# Binder edits against the Mor transcription activator domain protein from Neisseriales

Target sequence: MKLDDVTELLPESIQEIAHLIGYPAALALVTTFGGTTLAVAMAVTDKGVANFQYLAEAIGQREAEILTRHYGGDVLYIPRCYTALQELRDRELCRRFDELNAEHSANWTVQQLALHYKLADRTVWRILKRPSRLAVPEQPALF

Starting binder sequence, the first parent sequence: DEELERRMLSALLEFIIALLDVLEDYEASDDPDSPEAERRFPEEARRIMREYREPFREFREELEQ

The two are predicted to dock like this:
């Protein structure tokens, strides 16, 4: 999986935010505020300063400054992105299975992945058996 | 270079896994709409962000060399 694959699964509004503040901060924003409307306060009042500090604790000081400079005074809807985050996890899980299964049994590999991803073994098997959701299989040059 | 980008992507995916654990714990809560659950969720997300802050800062510095 490549960084562009991460971008394509995210809503366009989050892609814009990620280009401003980076993916770790953008994903922290989605995790903290997903499904809510975020008022990007200008830090002019005591309330605005408190709102900024809350944002900075979630995504980082530098990143909060960047976001405030770009969107200050605006209200942003933050999508939850839960399905996109699950898809990203599931793709990496499948990739790691292929790596580990080259040197270990499938059952052992599933057990290790279940422990790492905090999933039930049956859930790991379900993920491994599903068809690809994003790209046409066996065409790496396009995706 | 390509190895650095691969390491960054791997760290990002580990970060996503940690965030999903928080989200799934929130979704499995007996009362996910309670003020207690809504308060706990941001605190857990902030803890994870703090854990991953240093690795991503190190990657950023290496890219800028």
């Amino acid at each position: 999986m490549k960084l562009d694959d991460v971008t394509e699964l995210l809503p366009e509004s989050i892609q814009e935010i990620a280009h401003l503040i980076g993916y770790p901060a953008a994903l922290a924003l989605v995790t903290t505020f997903g499904g809510t409307t975020l008022a990007v306060a200008m830090a002019v009042t005591d309330k605005g300063v408190a709102n900024f500090q809350y944002l900075a604790e979630a995504i980082g000081q530098r990143e909060a400054e960047i976001l405030t400079r770009h969107y200050g005074g605006d209200v942003l809807y933050i999508p939850r992105c839960y399905t996109a985050l699950q898809e990203l996890r599931d793709r990496e899980l499948c990739r790691r299975f292929d790596e580990l299964n080259a040197e270990h049994s499938a059952n052992w590999t599933v057990q290790q992945l279940a422990l790492h991803y905090k999933l039930a073994d049956r859930t790991v098997w379900r993920i491994l058996k599903r068809p690809s959701r994003l790209a046409v299989p066996e065409q790496p040059a396009l995706f | 270079d390509e190895e650095l980008e691969r390491r960054m992507l791997s760290a990002l995916l580990e970060f996503i896994i940690a965030l999903l654990d928080v989200l799934e714990d929130y979704e499995a809560s007996d009362d996910p709409d309670s003020p207690e659950a809504e308060r706990r969720f941001p605190e857990e997300a902030r803890r994870i962000m703090r854990e991953y802050r240093e690795p991503f800062r190190e990657f950023r510095e290496e890219l800028e060399q």

Every structure and every outcome below is a prediction model's reading of the interface; none was measured in a laboratory.

## 1. L12F

The first design replaced Leu12, in the first helix of the binder, with phenylalanine. In the parent sequence, Leu12 packed against Val6 and Tyr23 of the target, a largely hydrophobic contact.

In the event of L12F, predicted affinity for the target would probably decrease, so the parent sequence was kept. The model gave no reliable placement for the binder, and no new contacts could be read for Phe12. Phenylalanine preserves the hydrophobic character of leucine but is bulkier, so a poorer fit in this space is a reasonable inference, though not one the contacts could confirm.

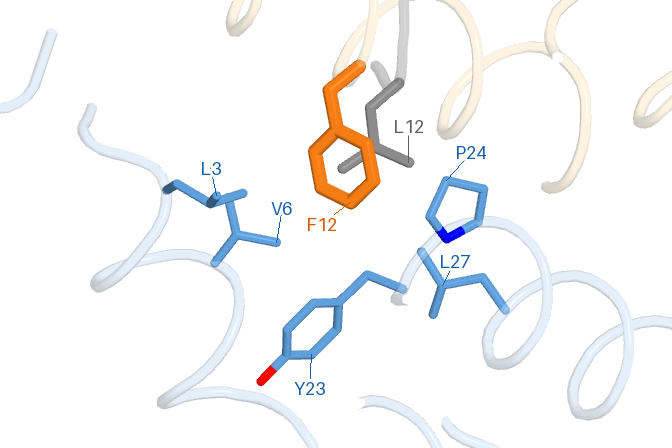
Close-up of L12F with the old side chain in gray, the new one in orange and target residues Leu3, Val6, Tyr23, Pro24 and Leu27 in blue. In every panel, a dashed line is a polar contact in that particular model; only those that persist from model to model count as bonds in the text.

## 2. L19F

The next swap put phenylalanine at position 19, further along the first helix. The original Leu19 packed on target residues Leu27 and Thr31.

L19F was predicted to render the binder less potent at binding the target than the parent sequence, and it was not carried forward. Again the modelled pose was too uncertain to show what the new side chain touched. The swap exchanged one hydrophobic group for a larger, aromatic one, but without dependable contacts the cause of the decline stayed open.

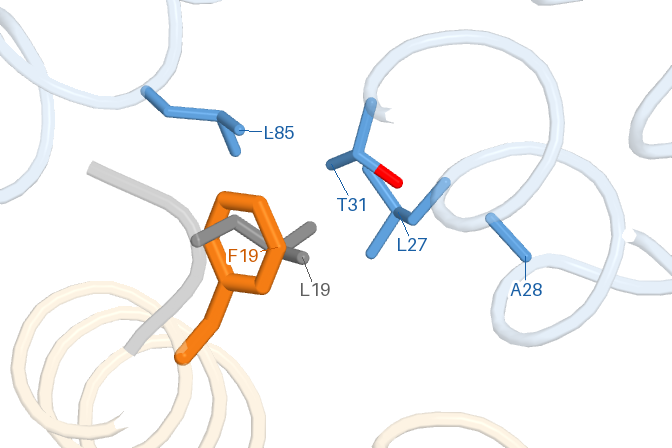
Close-up of L19F with target residues Leu27, Ala28, Thr31 and Leu85.

## 3. L19S

This design returned to position 19 and introduced serine. The residue being replaced was the same Leu19, resting against Leu27 and Thr31 of the target.

For the L19S variant, predicted binding to the target probably deteriorated, and the parent sequence stayed in place. No trustworthy arrangement of the complex emerged. Serine is small and polar, so it probably could not replace the hydrophobic contact that leucine made with the target's Leu27.

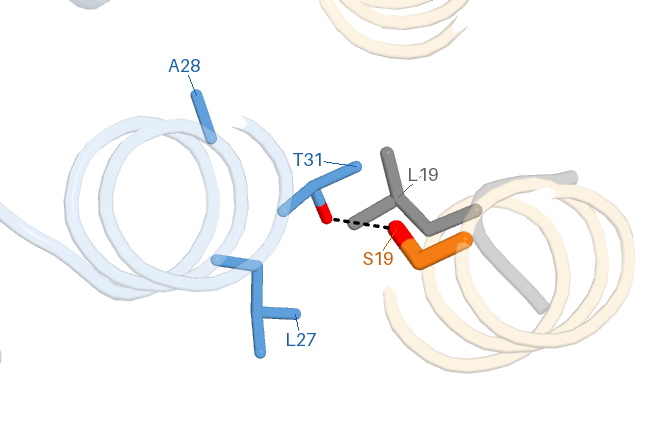
Close-up of L19S with target residues Leu27, Ala28 and Thr31.

## 4. L19V

Valine was then tried at position 19. It is hydrophobic, like the leucine it replaced, but shorter. Leu19 had been in contact with the target's Leu27 and Thr31.

In the event of L19V, predicted affinity would probably decrease, and the swap was dropped. The model did not settle on a confident position for the binder, so the contacts of Val19 remained unknown. The likely reason is size: valine offers less hydrophobic surface than leucine, even though its polarity is similar.

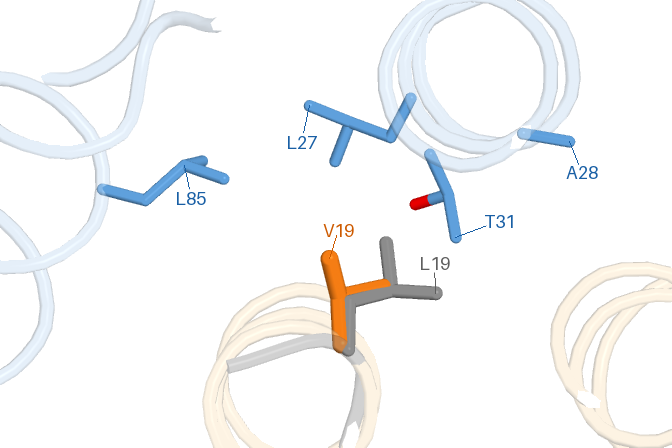
Close-up of L19V with target residues Leu27, Ala28, Thr31 and Leu85.

## 5. M49Y

This swap moved to the second helix of the binder, where Met49 packed on Ala25 and Ala28 of the target. Tyrosine took its place, exchanging a flexible hydrophobic side chain for a large aromatic one with a polar hydroxyl group.

M49Y was predicted to render the binder less potent at binding the target than the parent sequence, which therefore remained unchanged. The interface of this variant could not be modelled with confidence. With two small alanines facing position 49, the bulk of tyrosine may have been hard to accommodate.

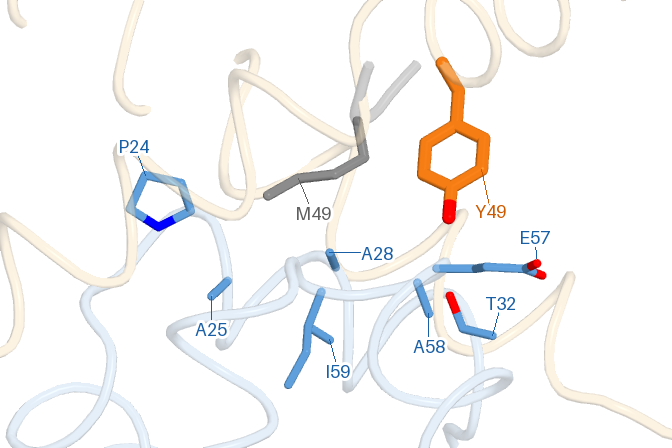
Close-up of M49Y, the variant laid onto the earlier design's pose, with target residues Pro24, Ala25, Ala28, Thr32, Glu57, Ala58 and Ile59.

## 6. P42R

Here Pro42, in the second helix, was exchanged for arginine. Proline made only slight contact with the target, at Thr32 and Tyr54.

For the P42R variant, predicted binding to the target probably improved. The swap was carried forward, and the parent sequence now contained Arg42. In the model, Arg42 packed on the target's Tyr54. Arginine is much longer than proline, so the gain probably came from its greater reach across a surface that proline had hardly used.

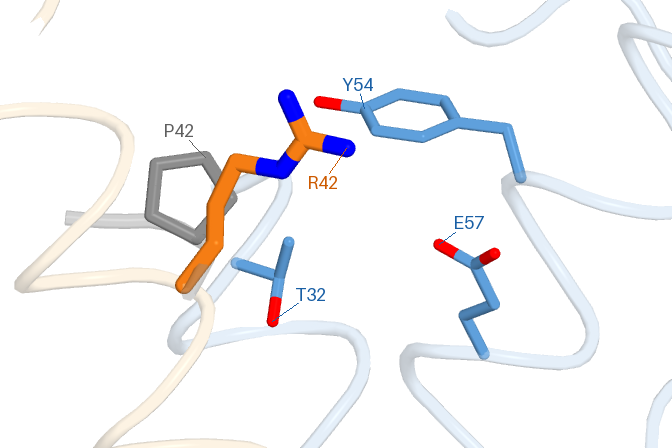
Close-up of P42R with target residues Thr32, Tyr54 and Glu57.

## 7. L19F

Phenylalanine was tried again at position 19, this time in a parent sequence containing Arg42. Leu19 still packed on Leu27 and Thr31 of the target.

In the event of L19F on this background, predicted affinity would probably increase. The design became the new parent sequence, carrying both Arg42 and Phe19. The binder shifted on the target, and Phe19 packed on Thr31 and Tyr82. Binder residues Ile17 and Asp21 gained packing on the target's Leu119, and Glu14 gained packing on Tyr117. In exchange, Leu20 and Glu24 lost their packing on Tyr82, and Asp21 lost its salt bridge with Lys118. Contact between two aromatic residues, Phe19 and the target's Tyr82, may have helped. The same swap had been predicted to weaken binding without Arg42, so its value appeared to depend on the background, for reasons the contacts did not reveal.

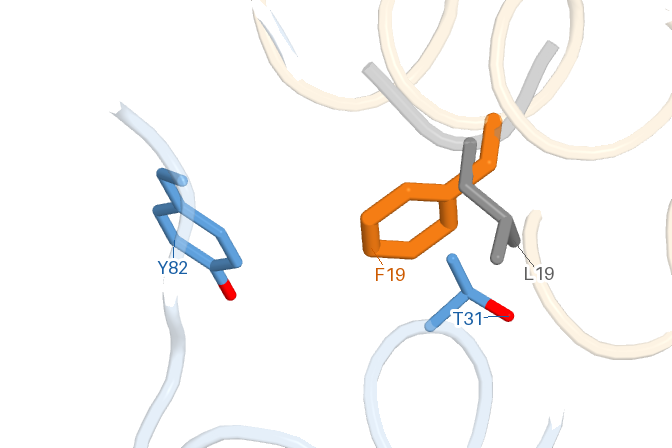
Close-up of L19F, the old binder laid onto the new pose, with target residues Thr31 and Tyr82.

## 8. E24W

Glu24, in the first helix, was replaced by tryptophan. The glutamate had formed a hydrogen bond to the target's Gln86 and salt bridges with Arg89 and Arg126.

E24W was predicted to render the binder about as potent at binding the target as the parent sequence, and it was not adopted. Trp24 made no lasting contact with the target, and the binder moved. Elsewhere, Ile16 gained packing on Leu88, Phe19 on Leu85 and Asp21 on Lys118, while Glu14 lost Tyr117 and Ile17 lost Arg89 and Leu119. The added hydrophobic contacts may have offset the lost charged ones.

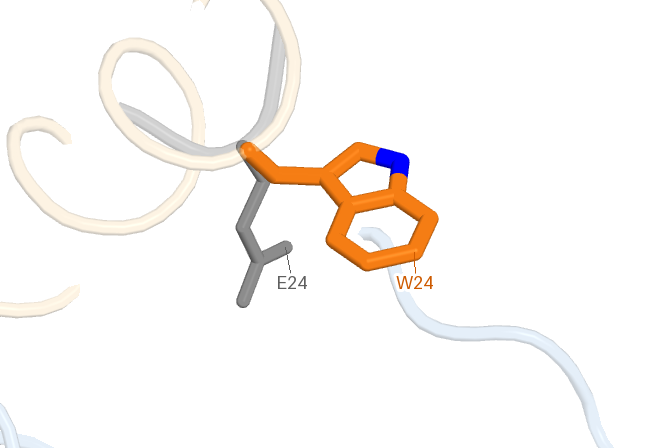
Close-up of E24W, the old binder laid onto the new pose, with no target residue close enough to be drawn.

## 9. L12Y

Position 12 was revisited with tyrosine. In the current parent sequence, Leu12 packed on Pro24 and Ala28 of the target.

For the L12Y variant, predicted binding to the target probably deteriorated, so leucine was retained. Tyr12 packed on Pro24 and Leu27 in a shifted pose. The binder also gained packing of Phe19 on Leu85, a hydrogen bond from Arg53 to the backbone of Glu57, and a salt bridge between Glu64 and the target's Arg62. It lost the hydrogen bond between Glu24 and Gln86. These gains did not prevent the decline; a larger side chain with a polar hydroxyl was probably less suited than leucine to this hydrophobic site.

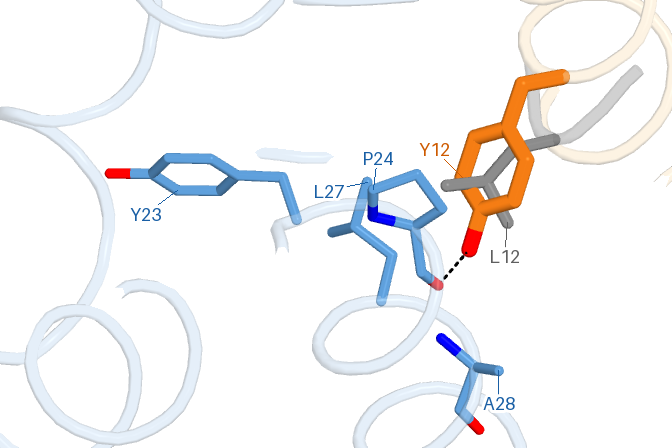
Close-up of L12Y with target residues Tyr23, Pro24, Leu27 and Ala28.

## 10. L20N

This swap placed asparagine at position 20 in the first helix. Leu20 had packed on three target residues, Leu85, Gln86 and Arg89.

In the event of L20N, predicted affinity would probably decrease by a large margin, and the parent sequence was left as it was. Asn20 held no steady contact with the target. The binder shifted, gaining a salt bridge between Glu14 and Arg96 and packing of Arg6 on Arg95 and of Phe19 on Thr32. It lost packing of Leu13 on Met1, Glu14 on Tyr117 and Ile16 on Leu85. The polar asparagine probably could not supply the hydrophobic packing that leucine had provided.

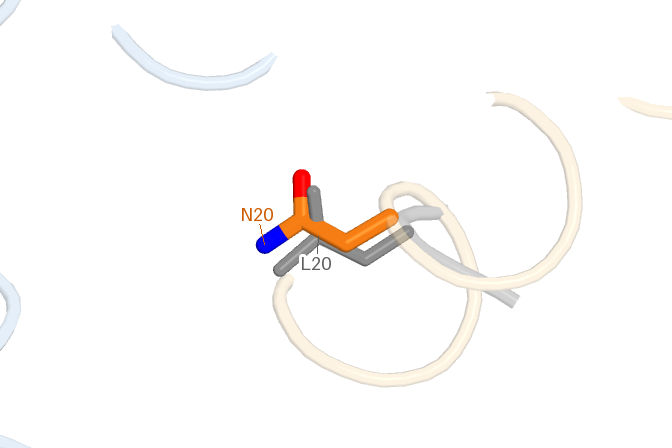
Close-up of L20N, the old binder laid onto the new pose, with no target residue close enough to be drawn.

## 11. R6M

Arg6, near the start of the first helix, was exchanged for methionine. The arginine had no steady contact with the target in the parent sequence.

R6M was predicted to leave the binder roughly as potent at binding the target as before, and the swap was not carried forward. Met6 also made no steady contact. Removing the positive charge therefore changed little that the model could register, probably because neither side chain took a firm part in the interface.

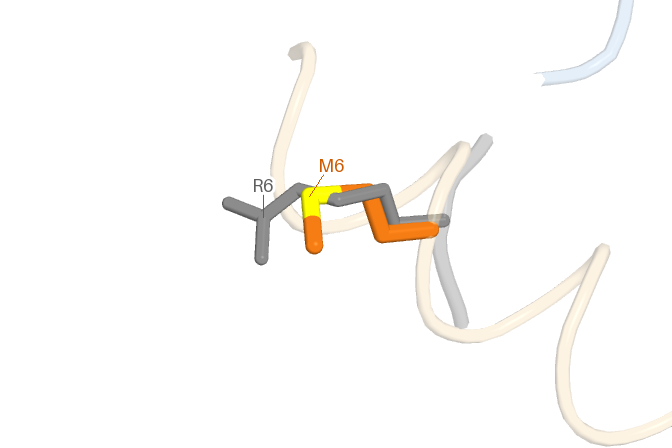
Close-up of R6M, the old binder laid onto the new pose, with no target residue close enough to be drawn.

## 12. L20D

Aspartate was the next residue placed at position 20. It replaced the leucine that packed on the target's Leu85, Gln86 and Arg89.

For the L20D variant, predicted binding to the target probably deteriorated sharply, and Leu20 was kept. The model offered no dependable pose, so it was unclear whether Asp20 approached the positively charged Arg89. Any such attraction evidently did not rescue the prediction. The likely cost was a charged group in place of a hydrophobic one.

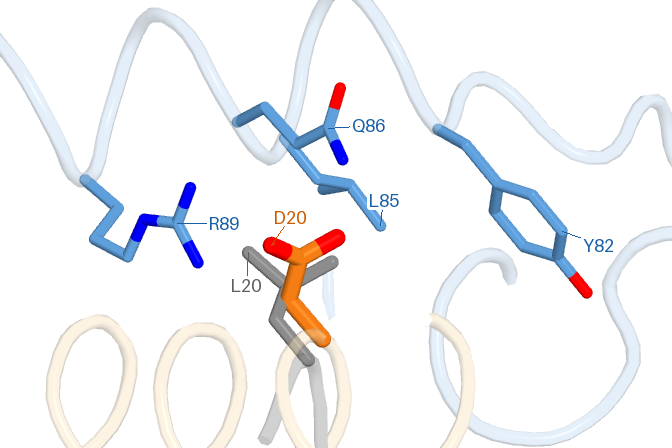
Close-up of L20D, the variant laid onto the earlier design's pose, with target residues Tyr82, Leu85, Gln86 and Arg89.

## 13. I17W

Tryptophan replaced Ile17 in the first helix. The isoleucine had packed on Arg89, Tyr117 and Leu119 of the target.

In the event of I17W, predicted affinity would probably stay put, and the parent sequence did not change. Trp17 kept all three contacts and added packing on the target's Leu93, as its larger surface might allow. The pose shifted, however, and hydrogen bonds from Glu14 to His116 and from Glu24 to Gln86 disappeared. Phe19 gained packing on Leu85, Arg53 a hydrogen bond to the backbone of Glu57, and Glu64 a salt bridge with Arg62. Gains and losses may have roughly cancelled.

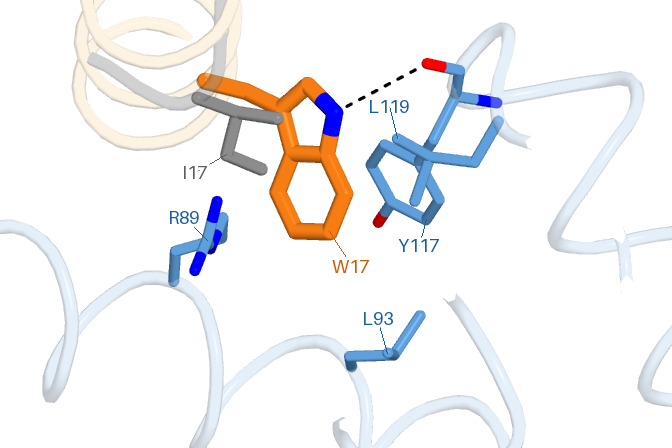
Close-up of I17W with target residues Arg89, Leu93, Tyr117 and Leu119.

## 14. L20H

Position 20 was tested with histidine, which has a polar aromatic ring. Leu20 had been packed against the target's Leu85, Gln86 and Arg89.

L20H was predicted to render the binder far less potent at binding the target than the parent sequence, and it was discarded. No confident contacts could be assigned to His20. Its ring is larger than asparagine or aspartate but still polar, which suggests that position 20 needed hydrophobic character and not simply bulk.

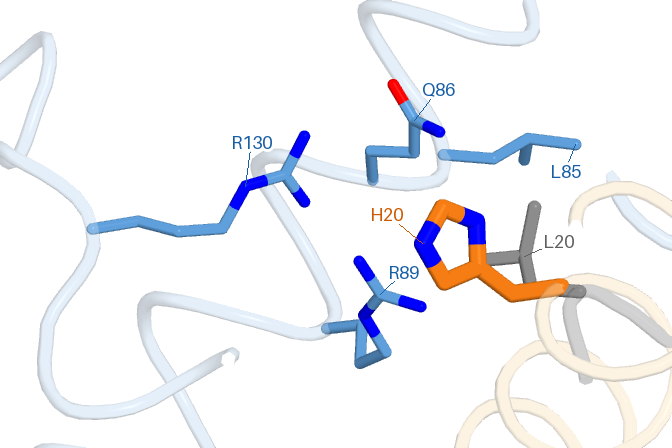
Close-up of L20H, the variant laid onto the earlier design's pose, with target residues Leu85, Gln86, Arg89 and Arg130.

## 15. L23E

Glutamate replaced Leu23, a first-helix residue that packed on the target's Tyr82.

For the L23E variant, predicted binding to the target probably deteriorated, so leucine stayed. Glu23 still packed on Tyr82, but the binder shifted. Phe19 gained packing on Leu85, Asp21 on Lys118, and Arg53 a hydrogen bond to the backbone of Glu57. Glu14 lost Tyr117, and Ile17 lost Arg89 and Leu119. A charged side chain was probably a poorer partner for the aromatic Tyr82 than leucine, even with the contact nominally preserved.

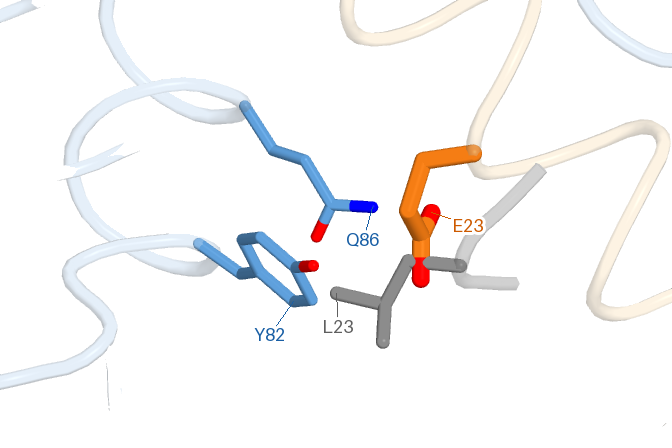
Close-up of L23E with target residues Tyr82 and Gln86.

## 16. E5F

Glu5, near the beginning of the first helix, was changed to phenylalanine. The glutamate had made only marginal contact with Leu3 of the target.

In the event of E5F, predicted affinity would probably decrease greatly, and the swap was not kept. The complex could not be placed with confidence. A hydrophobic residue might have been expected to suit Leu3, so the size of the drop was not explained by the contacts.

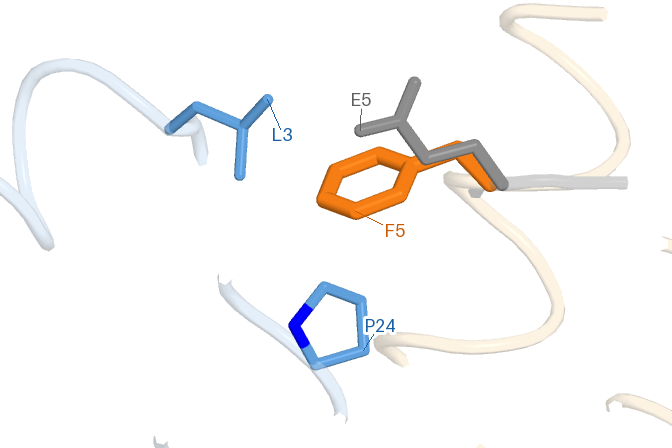
Close-up of E5F, the variant laid onto the earlier design's pose, with target residues Leu3 and Pro24.

## 17. M49A

Position 49 in the second helix was revisited with alanine. In the current parent sequence, Met49 made only light contact with Thr32 and Ala58 of the target.

M49A was predicted to render the binder far more potent at binding the target than the parent sequence. It was carried forward alongside Arg42 and Phe19. Ala49 itself made only light contact, with Ala28, Thr32 and Ala58. The pose shifted: Phe15 gained packing on Ala28, Ile16 on Leu88 and Phe19 on Leu85, while Glu14 lost Tyr117 and both Ile17 and Asp21 lost Leu119. The smaller side chain may have let the helices settle more favorably against the target.

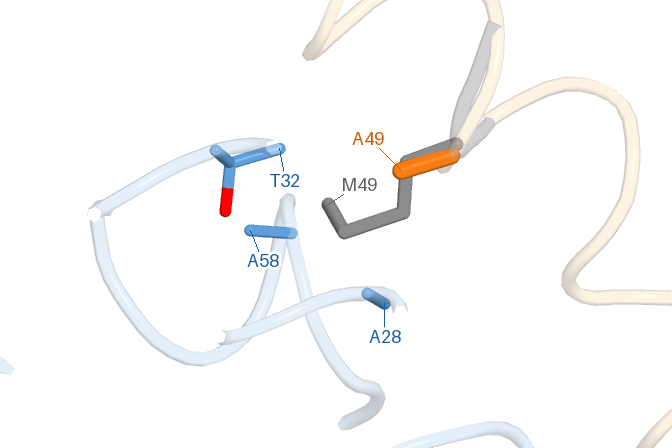
Close-up of M49A, the old binder laid onto the new pose, with target residues Ala28, Thr32 and Ala58.

## 18. R53Q

Arg53, in the second helix, was replaced by glutamine. The arginine side chain had formed a hydrogen bond to the backbone of the target's Glu57.

For the R53Q variant, predicted binding to the target probably persisted unchanged, and Arg53 was retained. Gln53 hydrogen-bonded to the backbone of both Glu57 and Ala58. Leu13 gained packing on Arg89 and Tyr117, and Glu14 gained packing on Tyr117. Both side chains are polar and could serve the same backbone, which probably accounts for the similar result.

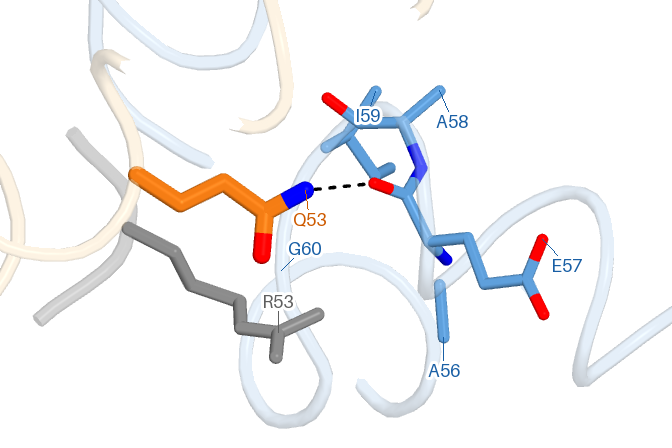
Close-up of R53Q with target residues Ala56, Glu57, Ala58, Ile59 and Gly60.

## 19. L12F

Phenylalanine was tried once more at position 12, now with Arg42, Phe19 and Ala49 in the parent sequence. Leu12 packed on Tyr23 and Pro24 of the target.

In the event of L12F, predicted affinity would probably decrease by a wide margin, and leucine was kept. Phe12 packed on Leu3 and Leu27 as well as Tyr23 and Pro24. Glu5 gained a hydrogen bond to the backbone of Leu3, and Leu13 gained packing on Arg89 and Tyr117. On the second helix, Arg60 lost its packing on Arg62, and Glu64 lost its salt bridge with the same target residue. More contacts at position 12 did not mean a better prediction; the bulk of phenylalanine may have disturbed the fit elsewhere.

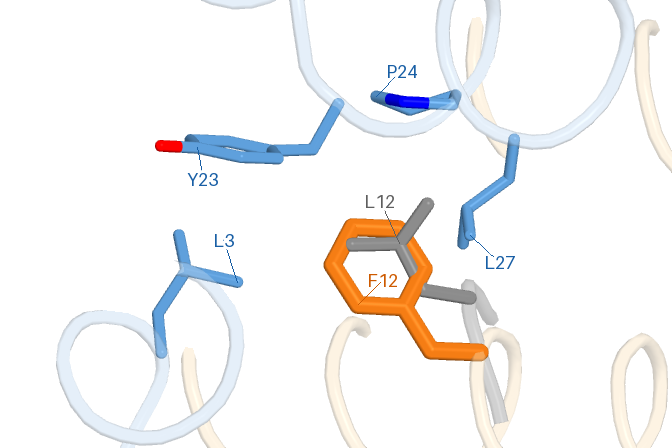
Close-up of L12F with target residues Leu3, Tyr23, Pro24 and Leu27.

## The final design

The best design overall combined P42R, L19F and M49A, and was predicted to bind far better than the starting binder.

Final binder sequence: DEELERRMLSALLEFIIAFLDVLEDYEASDDPDSPEAERRFREEARRIAREYREPFREFREELEQ

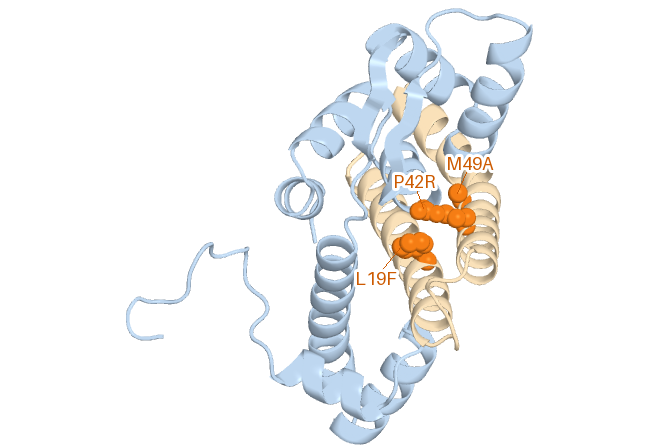
The whole final complex, with the target in pale blue, the binder in pale orange and the side chains that differ from the start as orange spheres.

## What this target wants from a binder

The predictions favored a hydrophobic first helix. Leu12 met the target's Tyr23 and Pro24, and both phenylalanine and tyrosine were disfavored there, so leucine is the choice to preserve. Leu20 met Leu85, Gln86 and Arg89; asparagine, aspartate and histidine all led to large predicted losses, which argues against polar or charged groups. Leu23, facing Tyr82, was also preferred over glutamate.

Position 19 favored phenylalanine, which reached Thr31, Tyr82 and Leu85 in the final design, but only once Arg42 was present. Serine and valine were disfavored on the starting background and were not retested later.

On the second helix, position 49 favored a small residue: alanine was strongly preferred over methionine, and tyrosine had been disfavored earlier. Position 42 favored a long, positively charged arginine over proline; in the final model it hydrogen-bonded to the backbone of Thr32 and Gly34. Nearby, Arg46 formed a salt bridge with Glu57, and Glu64 formed one with Arg62, although neither binder position was tested by a swap.

Other positions were more tolerant. Arg6, Ile17, Glu24 and Arg53 each accepted the one swap tried with little predicted change. Position 5 was a caution: phenylalanine there was strongly disfavored despite the slight role of the original glutamate. Overall, the predictions favor keeping the hydrophobic core of the first helix, keeping position 49 small, and placing polar and charged groups on the second helix where they can meet the target's backbone and charges. They also caution against assuming that extra modelled contacts bring a higher predicted affinity.